Side-chain swaps in a minibinder for a P-II family nitrogen regulator

The target, a P-II family nitrogen regulator from Rhodocyclales: MTALAHIGRGIEKKLLTAIIRPGKGRRLLEQFAEAPGVLSMSHHHARGTGSSWSQRGKRFFTEQDVLIVLVEADHADAVFAGLYAAAGLGEQGAGMIFSETVLRGHPMMPLDAADW

The starting design, a 66-residue minibinder: EPWYKRPEVREIVRDLRREYGPNAKLFGRGPRFDGELVVLIEVQPFDAAGNPLESDYYVFRIPLNQ

In silico complex, binder last:
């Protein structure tokens, strides 16, 4: 058992990340932000590459919507399934959704230039 | 090896720093999912007076090869 699992038992959360085609994110935010167990939800319009990578492709960006959902662990499966269905992720190439276990929101770390 | 030290990620960060200049701060995370490193980067630029400007969000999906 990890220290987080031991200390955080009962307050453990799930962080859901959905990366989907642009245009659906705001509607999904409106639909799920007040769903049972959702502690916070955000929507970001993002740029980047898909699953392919090339040196010249770094300047060619695809537009994507990103949803970040912090949810109580006992509601995470329902929200995950709801987002999966509402975003149409069963269709190949429509996007992805995944879950991570966190004690609180997943920290974005500084990308310090000194270590590069 | 930490995800942010991978050559592909270092090149992405270098290119973003070049695009946004020395006054931007970069924040990221790199979860792994389905054989890919999913690199999420938020870029927070600032004006010359130090006021925050609208941030930009980036997603890069990097295949994890053996």
């Amino acid at each position: 058992m990890t220290a987080l699992a031991h200390i955080g038992r009962g307050i453990e959360k799930k962080l859901l990340t959905a990366i989907i085609r642009p245009g659906k994110g705001r509607r999904l935010l409106e639909q799920f932000a007040e769903a049972p167990g959702v502690l916070s939800m955000s929507h970001h319009h993002a740029r980047g590459t898909g699953s392919s990578w090339s040196q010249r492709g770094k300047r060619f960006f695809t537009e994507q919507d990103v949803l970040i959902v912090l949810v109580e662990a006992d509601h995470a499966d329902a929200v995950f399934a709801g987002l999966y269905a509402a975003a149409g992720l069963g269709e190949q190439g429509a996007g992805m959704i995944f879950s991570e276990t966190v004690l609180r929101g997943h920290p974005m770390m500084p990308l310090d230039a000194a270590d590069w | 090896e930490p995800w942010y030290k991978r050559p592909e990620v270092r090149e992405i960060v270098r290119d973003l720093r070049r695009e946004y200049g020395p006054n931007a701060k970069l924040f990221g995370r790199g979860p792994r999912f389905d054989g890919e490193l999913v690199v999420l980067i938020e870029v927070q630029p600032f004006d010359a007076a130090g006021n925050p400007l609208e941030s930009d969000y980036y997603v890069f999906r990097i295949p994890l090869n053996q």

The site was a stretch of the target's strands together with a loop near its C-terminus. The binder's third strand paired, backbone to backbone, with target Arg47 and Thr49, while its first strand paired with Met109 and Leu111 in the loop. Binder Pro31, Phe33 and Val38 gathered around target Phe98, and the binder's first helix touched target Trp53 and Trp116.

All structures and outcomes here came from computer prediction, and none was measured in an experiment. Each variant carried one swap and was compared with the incumbent, the best design up to that point.

The G28E variant was predicted to be a worse binder than the incumbent, which was the starting design. Gly28, in the binder's first strand, had formed a backbone hydrogen bond with target Met109. Glu28 kept no steady contact, and binder Trp3 and Tyr4 also lost their packing against Met109. Glycine lets a neighbouring chain come very close, so a charged side chain probably crowded this largely nonpolar part of the loop.

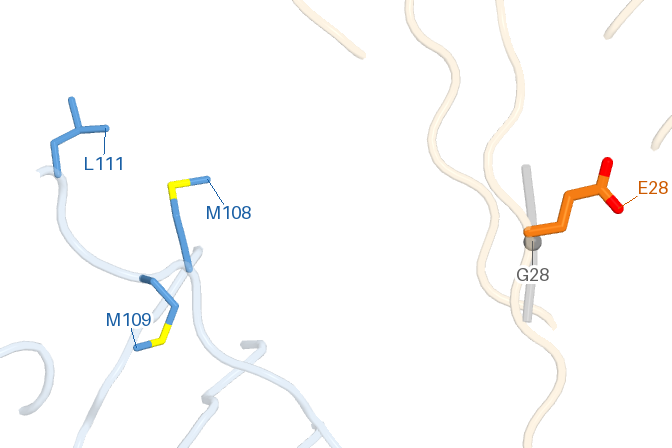
G28E near target Met108, Met109 and Leu111, with the old side chain in gray, the new one in orange and target residues in blue. In every panel, a dashed line is a polar contact in that particular model; the description keeps to bonds found in a majority of the models.

With Y57Q, predicted binding went down sharply. Tyr57, in the binder's third strand, had rested against target His44, Ala46, Val66 and Met108 while its backbone bonded to Arg47. With glutamine there, the complex could not be placed with confidence. A flexible amide is a poor substitute for a broad ring, which suggested that covering this patch helped to anchor the binder.

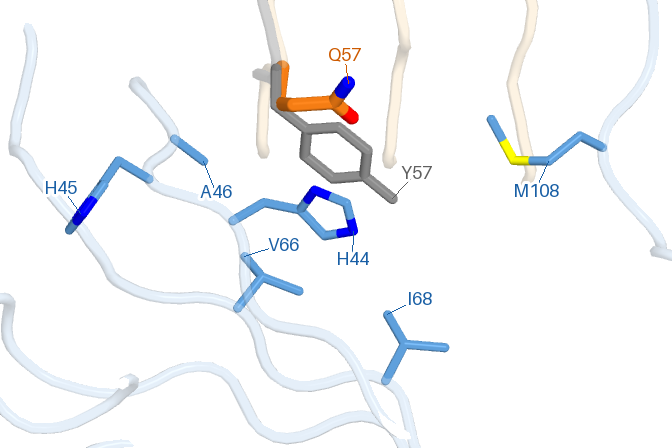
Y57Q with target His44, His45, Ala46, Val66, Ile68 and Met108.

With V59Y, the binder appeared in the model to hold the target less tightly. Val59, further along the same strand, had touched target Ile19 and made backbone hydrogen bonds with Arg47 and Thr49. Tyr59 kept Ile19 and added packing against Arg47, Gly48 and Gln64, but the bond to Thr49 was gone. The bulky ring may have pried the paired strands apart, at a cost its extra contacts did not repay.

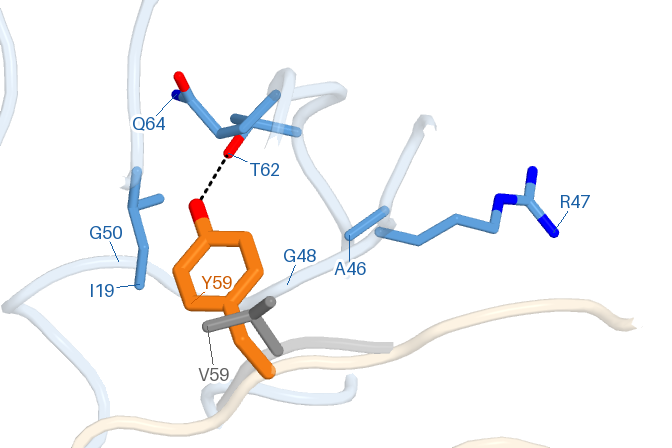
V59Y among target residues including Ile19, Arg47, Gly48 and Gln64.

Once V38M was introduced, the computed affinity fell. Val38, in the binder's second strand, had leaned on target Phe98. Methionine kept that contact and reached Met96, and binder Tyr58 gained a hydrogen bond to target Arg47. These gains did not explain the decline, although trading a compact, strand-favoring residue for a flexible one could have contributed.

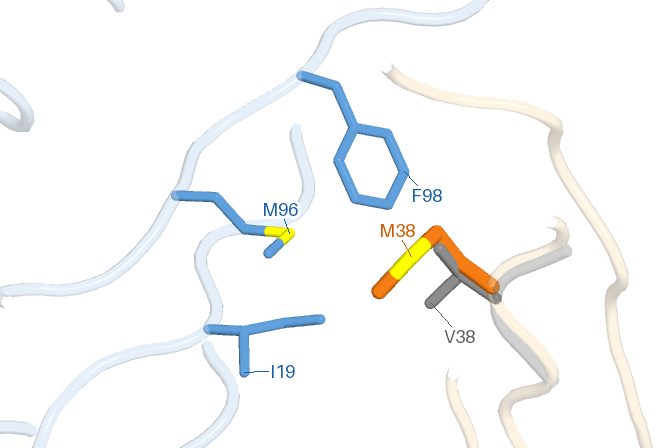
V38M beside target Ile19, Met96 and Phe98.

What L40Y did was greatly reduce predicted binding. Leu40, also in the binder's second strand, had only grazed target Thr17, Ile19 and Met108, yet the tyrosine variant had no reliable docked arrangement. A lightly touching residue can still sit in a confined space, and this one may have had no room for a rigid ring and its hydroxyl.

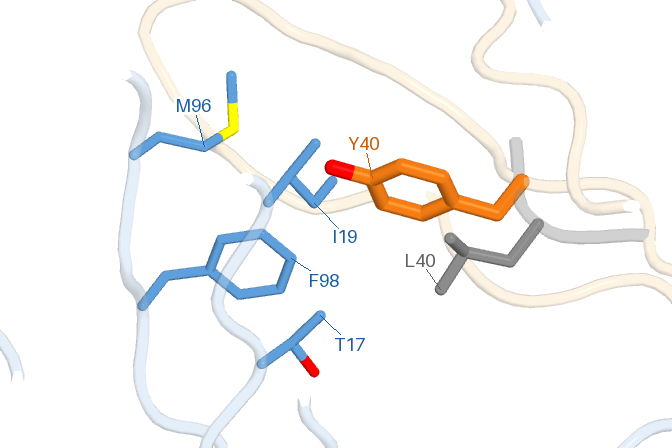
L40Y, overlaid on the earlier design's pose, with target Thr17, Ile19, Met96 and Phe98.

The E36T variant came out as a weaker predicted binder than the incumbent. Glu36, in the binder's second strand, had been at the very edge of contact with target Ser51 and Met96. The shorter threonine made no lasting contact, and binder Phe27 came away from target Met108. That hinted at a small shift in how the binder sat, but the cause was unclear.

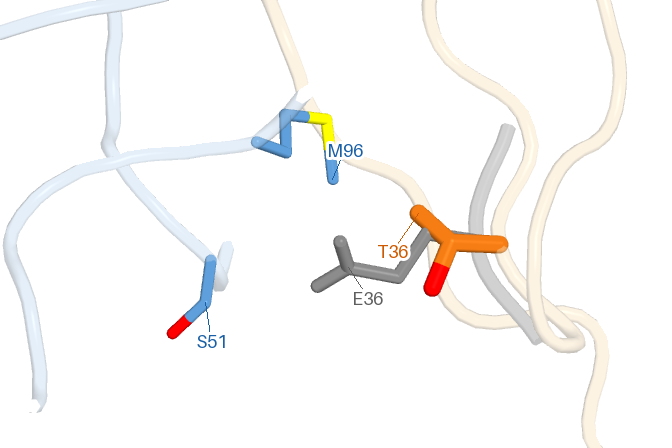
E36T near target Ser51 and Met96.

Under E8I, predicted binding stayed about where it was. Glu8, in the binder's first helix, had lain against target Trp53, and isoleucine did the same. A salt bridge also appeared between binder Glu19 and target Arg59, with no evident net benefit. Either side chain can offer carbon atoms to a tryptophan ring, so the charge seemed unimportant here. The starting design remained the incumbent.

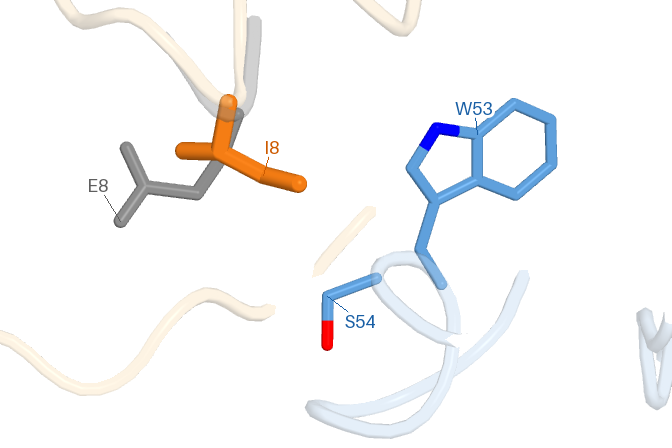
E8I next to target Trp53 and Ser54.

With I12F, the binder was predicted to grip the target more tightly. Ile12, a helical turn beyond Glu8, had touched only target Trp53. Phe12 kept that contact and extended to Thr49 and Phe61. Elsewhere, binder Phe60 settled against target Gly50, binder Tyr58 hydrogen-bonded to Arg47, and the Glu19 salt bridge to Arg59 appeared again. Those polar links had turned up before without an improvement, so the likelier cause was the ring filling a nonpolar space beside the paired strands. I12F was carried forward in the new incumbent.

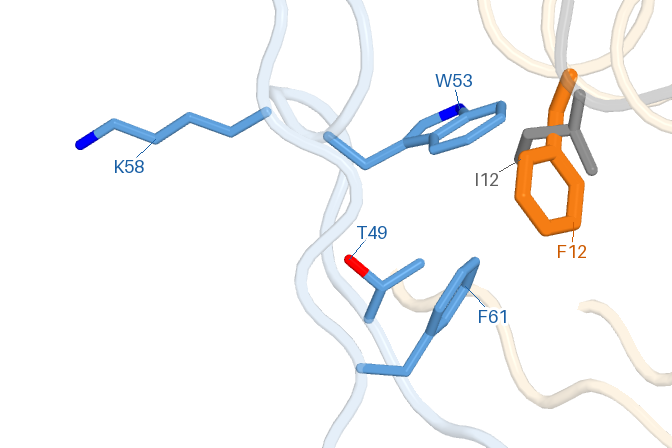
I12F with target Thr49, Trp53, Lys58 and Phe61.

When F12Y was introduced, the modelled affinity dropped. The added hydroxyl left the ring touching Trp53 alone, without target Thr49 or Phe61. The binder's third strand suffered too: Tyr58 left target Phe61, Phe60 left Gly50, and Arg61 lost a backbone hydrogen bond to Thr49. A buried hydroxyl needs both room and a bonding partner, and this space perhaps lacked one or the other.

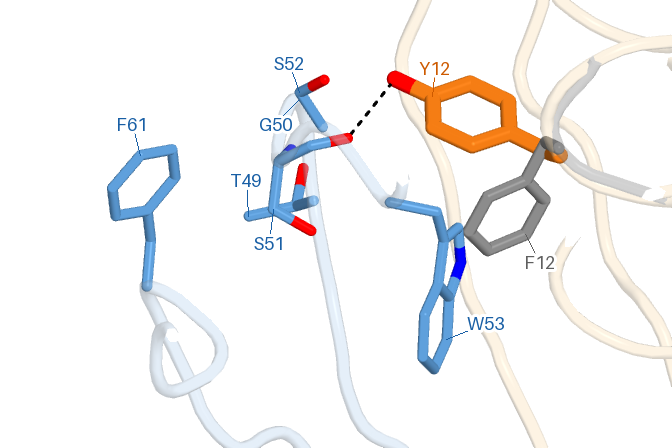
F12Y among target residues including Thr49, Gly50, Trp53 and Phe61.

The effect of E19N was to boost predicted binding. Glu19, in the binder's first helix, had formed the salt bridge with target Arg59, whereas Asn19 had no persistent target contact. The surrounding interface rearranged: binder Phe12 exchanged Trp53 for Arg59, Glu8 came against Ser51, Asp15 left Trp53, and Tyr58 lost its hydrogen bond to Arg47. Exposed salt bridges often contribute little, and releasing this one may have let Arg59 lie against the phenylalanine ring. The incumbent now carried both I12F and E19N.

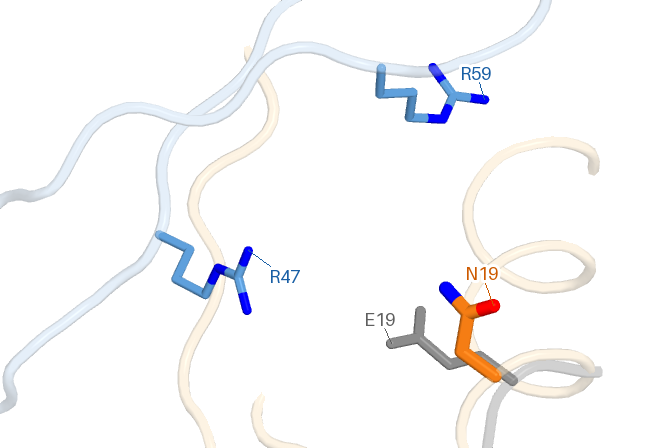
E19N near target Arg47 and Arg59.

The L26F variant was expected to bind less well than this incumbent. Leu26, in the binder's first strand, had both packed against target Leu111 and bonded to its backbone, and phenylalanine preserved that arrangement. Farther away, binder Glu8 and Ile62 lost touch with target Ser51, while Tyr58 regained its bond to Arg47. Nothing local accounted for the result, though the larger ring may have nudged the binder's overall position.

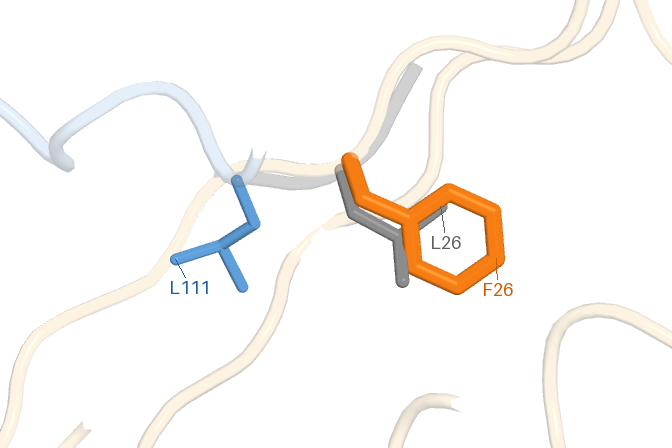
L26F against target Leu111.

When F12Y was tried again, now alongside Asn19, predicted binding went down steeply. Binder Phe12 had been nestled among target Thr49, Arg59 and Phe61, but Tyr12 touched only Trp53. Binder Glu8, Tyr58 and Phe60 lost their contacts with target Ser51, Phe61 and Gly50, respectively. The penalty was larger than before, plausibly because the hydroxyl now disrupted a better-fitting arrangement.

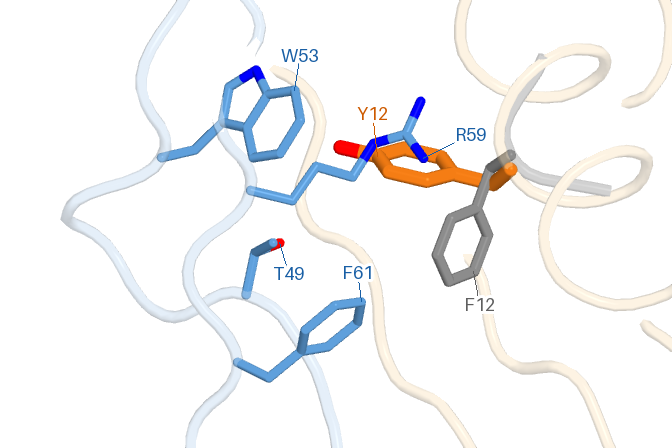
F12Y in the Asn19 design, with target Thr49, Trp53, Arg59 and Phe61.

With F12Q, the modelled binder appeared to hold on far less tightly. Glutamine likewise gave up target Thr49, Arg59 and Phe61 for Trp53, while binder Phe60 parted from Gly50 and Ser51, and Glu8 from Ser51. Isoleucine, tyrosine and glutamine had now all failed to reach Phe61 from this position. The space seemed to call for an aromatic ring with no polar tip.

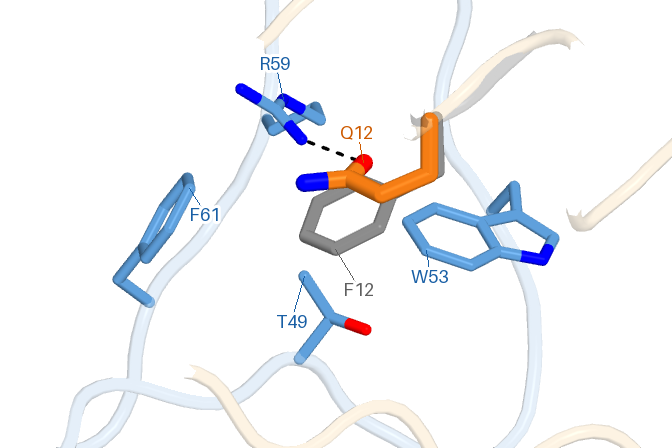
F12Q with target Thr49, Trp53, Arg59 and Phe61.

With V59N in place, the predicted affinity fell a long way. Where binder Val59 had packed against target Ile19 and paired with Arg47 and Thr49, asparagine left the model without a trustworthy pose. Asparagine is close to valine in size, but it is polar and less suited to a strand. Together with V59Y, this suggested that the position needed to be both compact and hydrophobic.

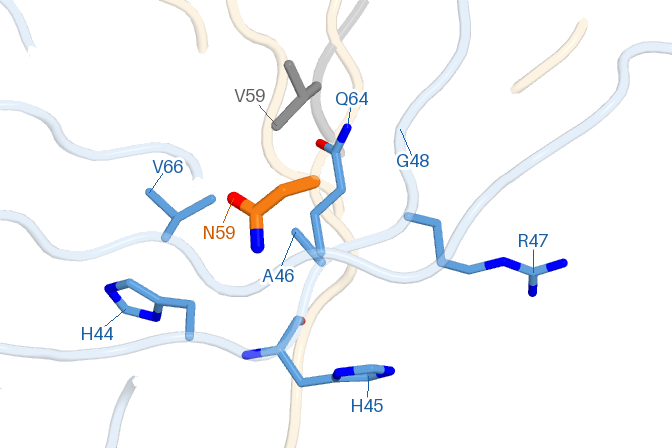
V59N, overlaid on the earlier design's pose, with target residues including Ala46, Arg47, Gly48 and Gln64.

What P31M did was cut predicted binding severely. Pro31, in the binder loop after the first strand, had rested on target Phe98 and Glu100, and methionine still touched both. Binder Leu40 replaced Tyr57 against target Val66, and binder Arg61 lost Met96. These shifts hardly explained so large a drop. Proline restricts the backbone, so its main role may have been to hold the loop in shape.

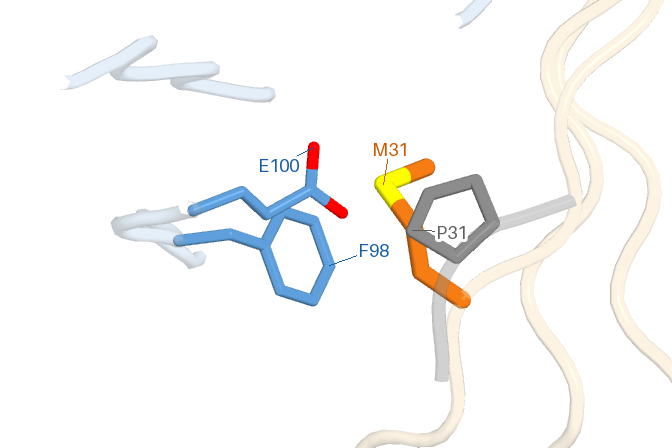
P31M beside target Phe98 and Glu100.

The W3F variant was predicted to be about as good a binder as the incumbent. Trp3, in the binder's N-terminal loop, had covered target Met109 and Leu111, and phenylalanine covered the same residues. The smaller ring seemed sufficient for this hydrophobic patch, but it brought no advantage and was not kept.

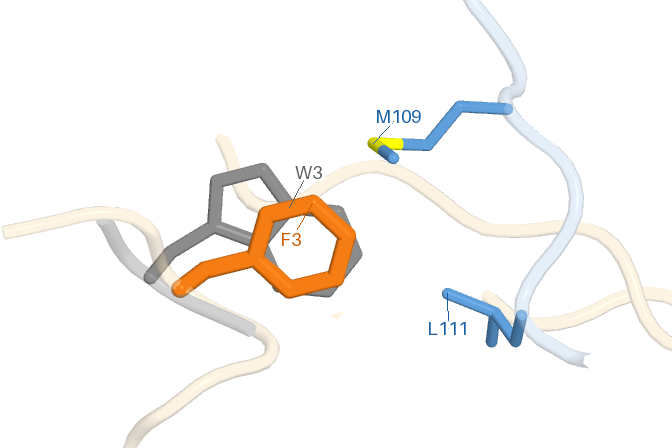
W3F against target Met109 and Leu111.

The best design overall carried I12F and E19N. It ranked far above the starting design, and its interface was predicted with confidence. In that model, target Arg59 lay against binder Phe12 and formed a salt bridge with binder Asp15.

Its sequence was: EPWYKRPEVREFVRDLRRNYGPNAKLFGRGPRFDGELVVLIEVQPFDAAGNPLESDYYVFRIPLNQ

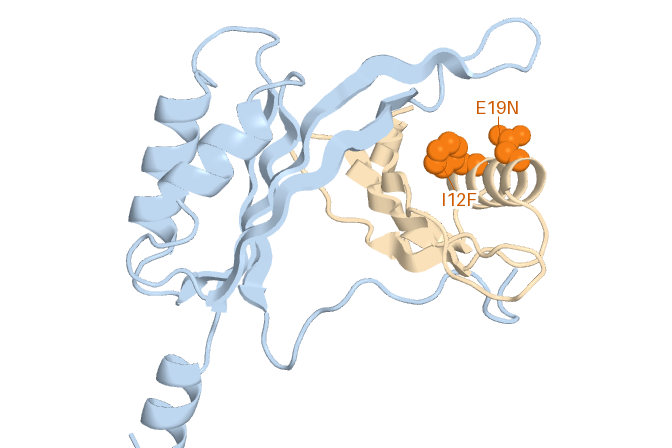
The whole final complex, with the target in pale blue, the binder in pale orange and the side chains that differ from the start as orange spheres.

For this target, the predictions favored a binder that paired its backbone with both the Arg47 to Ser51 stretch and the loop at Met109 and Leu111. On the binder's third strand, they favored an aromatic Tyr57 over target His44, Ala46 and Val66, and a compact, nonpolar Val59 against Ile19. On the helix, they favored Phe12 among target Thr49, Arg59 and Phe61, with neutral asparagine preferred to glutamate at position 19. Elsewhere, they supported keeping Gly28 beside target Met109, Leu26 against Leu111, and Pro31 and Val38 against Phe98, along with Glu36 and Leu40 despite their faint contacts. Position 3 accepted either aromatic residue tried, and position 8 accepted glutamate or isoleucine in the starting design.

The changes to avoid, by these predictions, were polar groups at binder positions 12 and 59, loss of the ring at 57 or the proline at 31, and larger side chains at 26, 28, 38, 40 and 59. Added contacts or salt bridges were no guarantee of better predicted binding, which tended to favor side chains that filled the available space while leaving the strand pairing intact.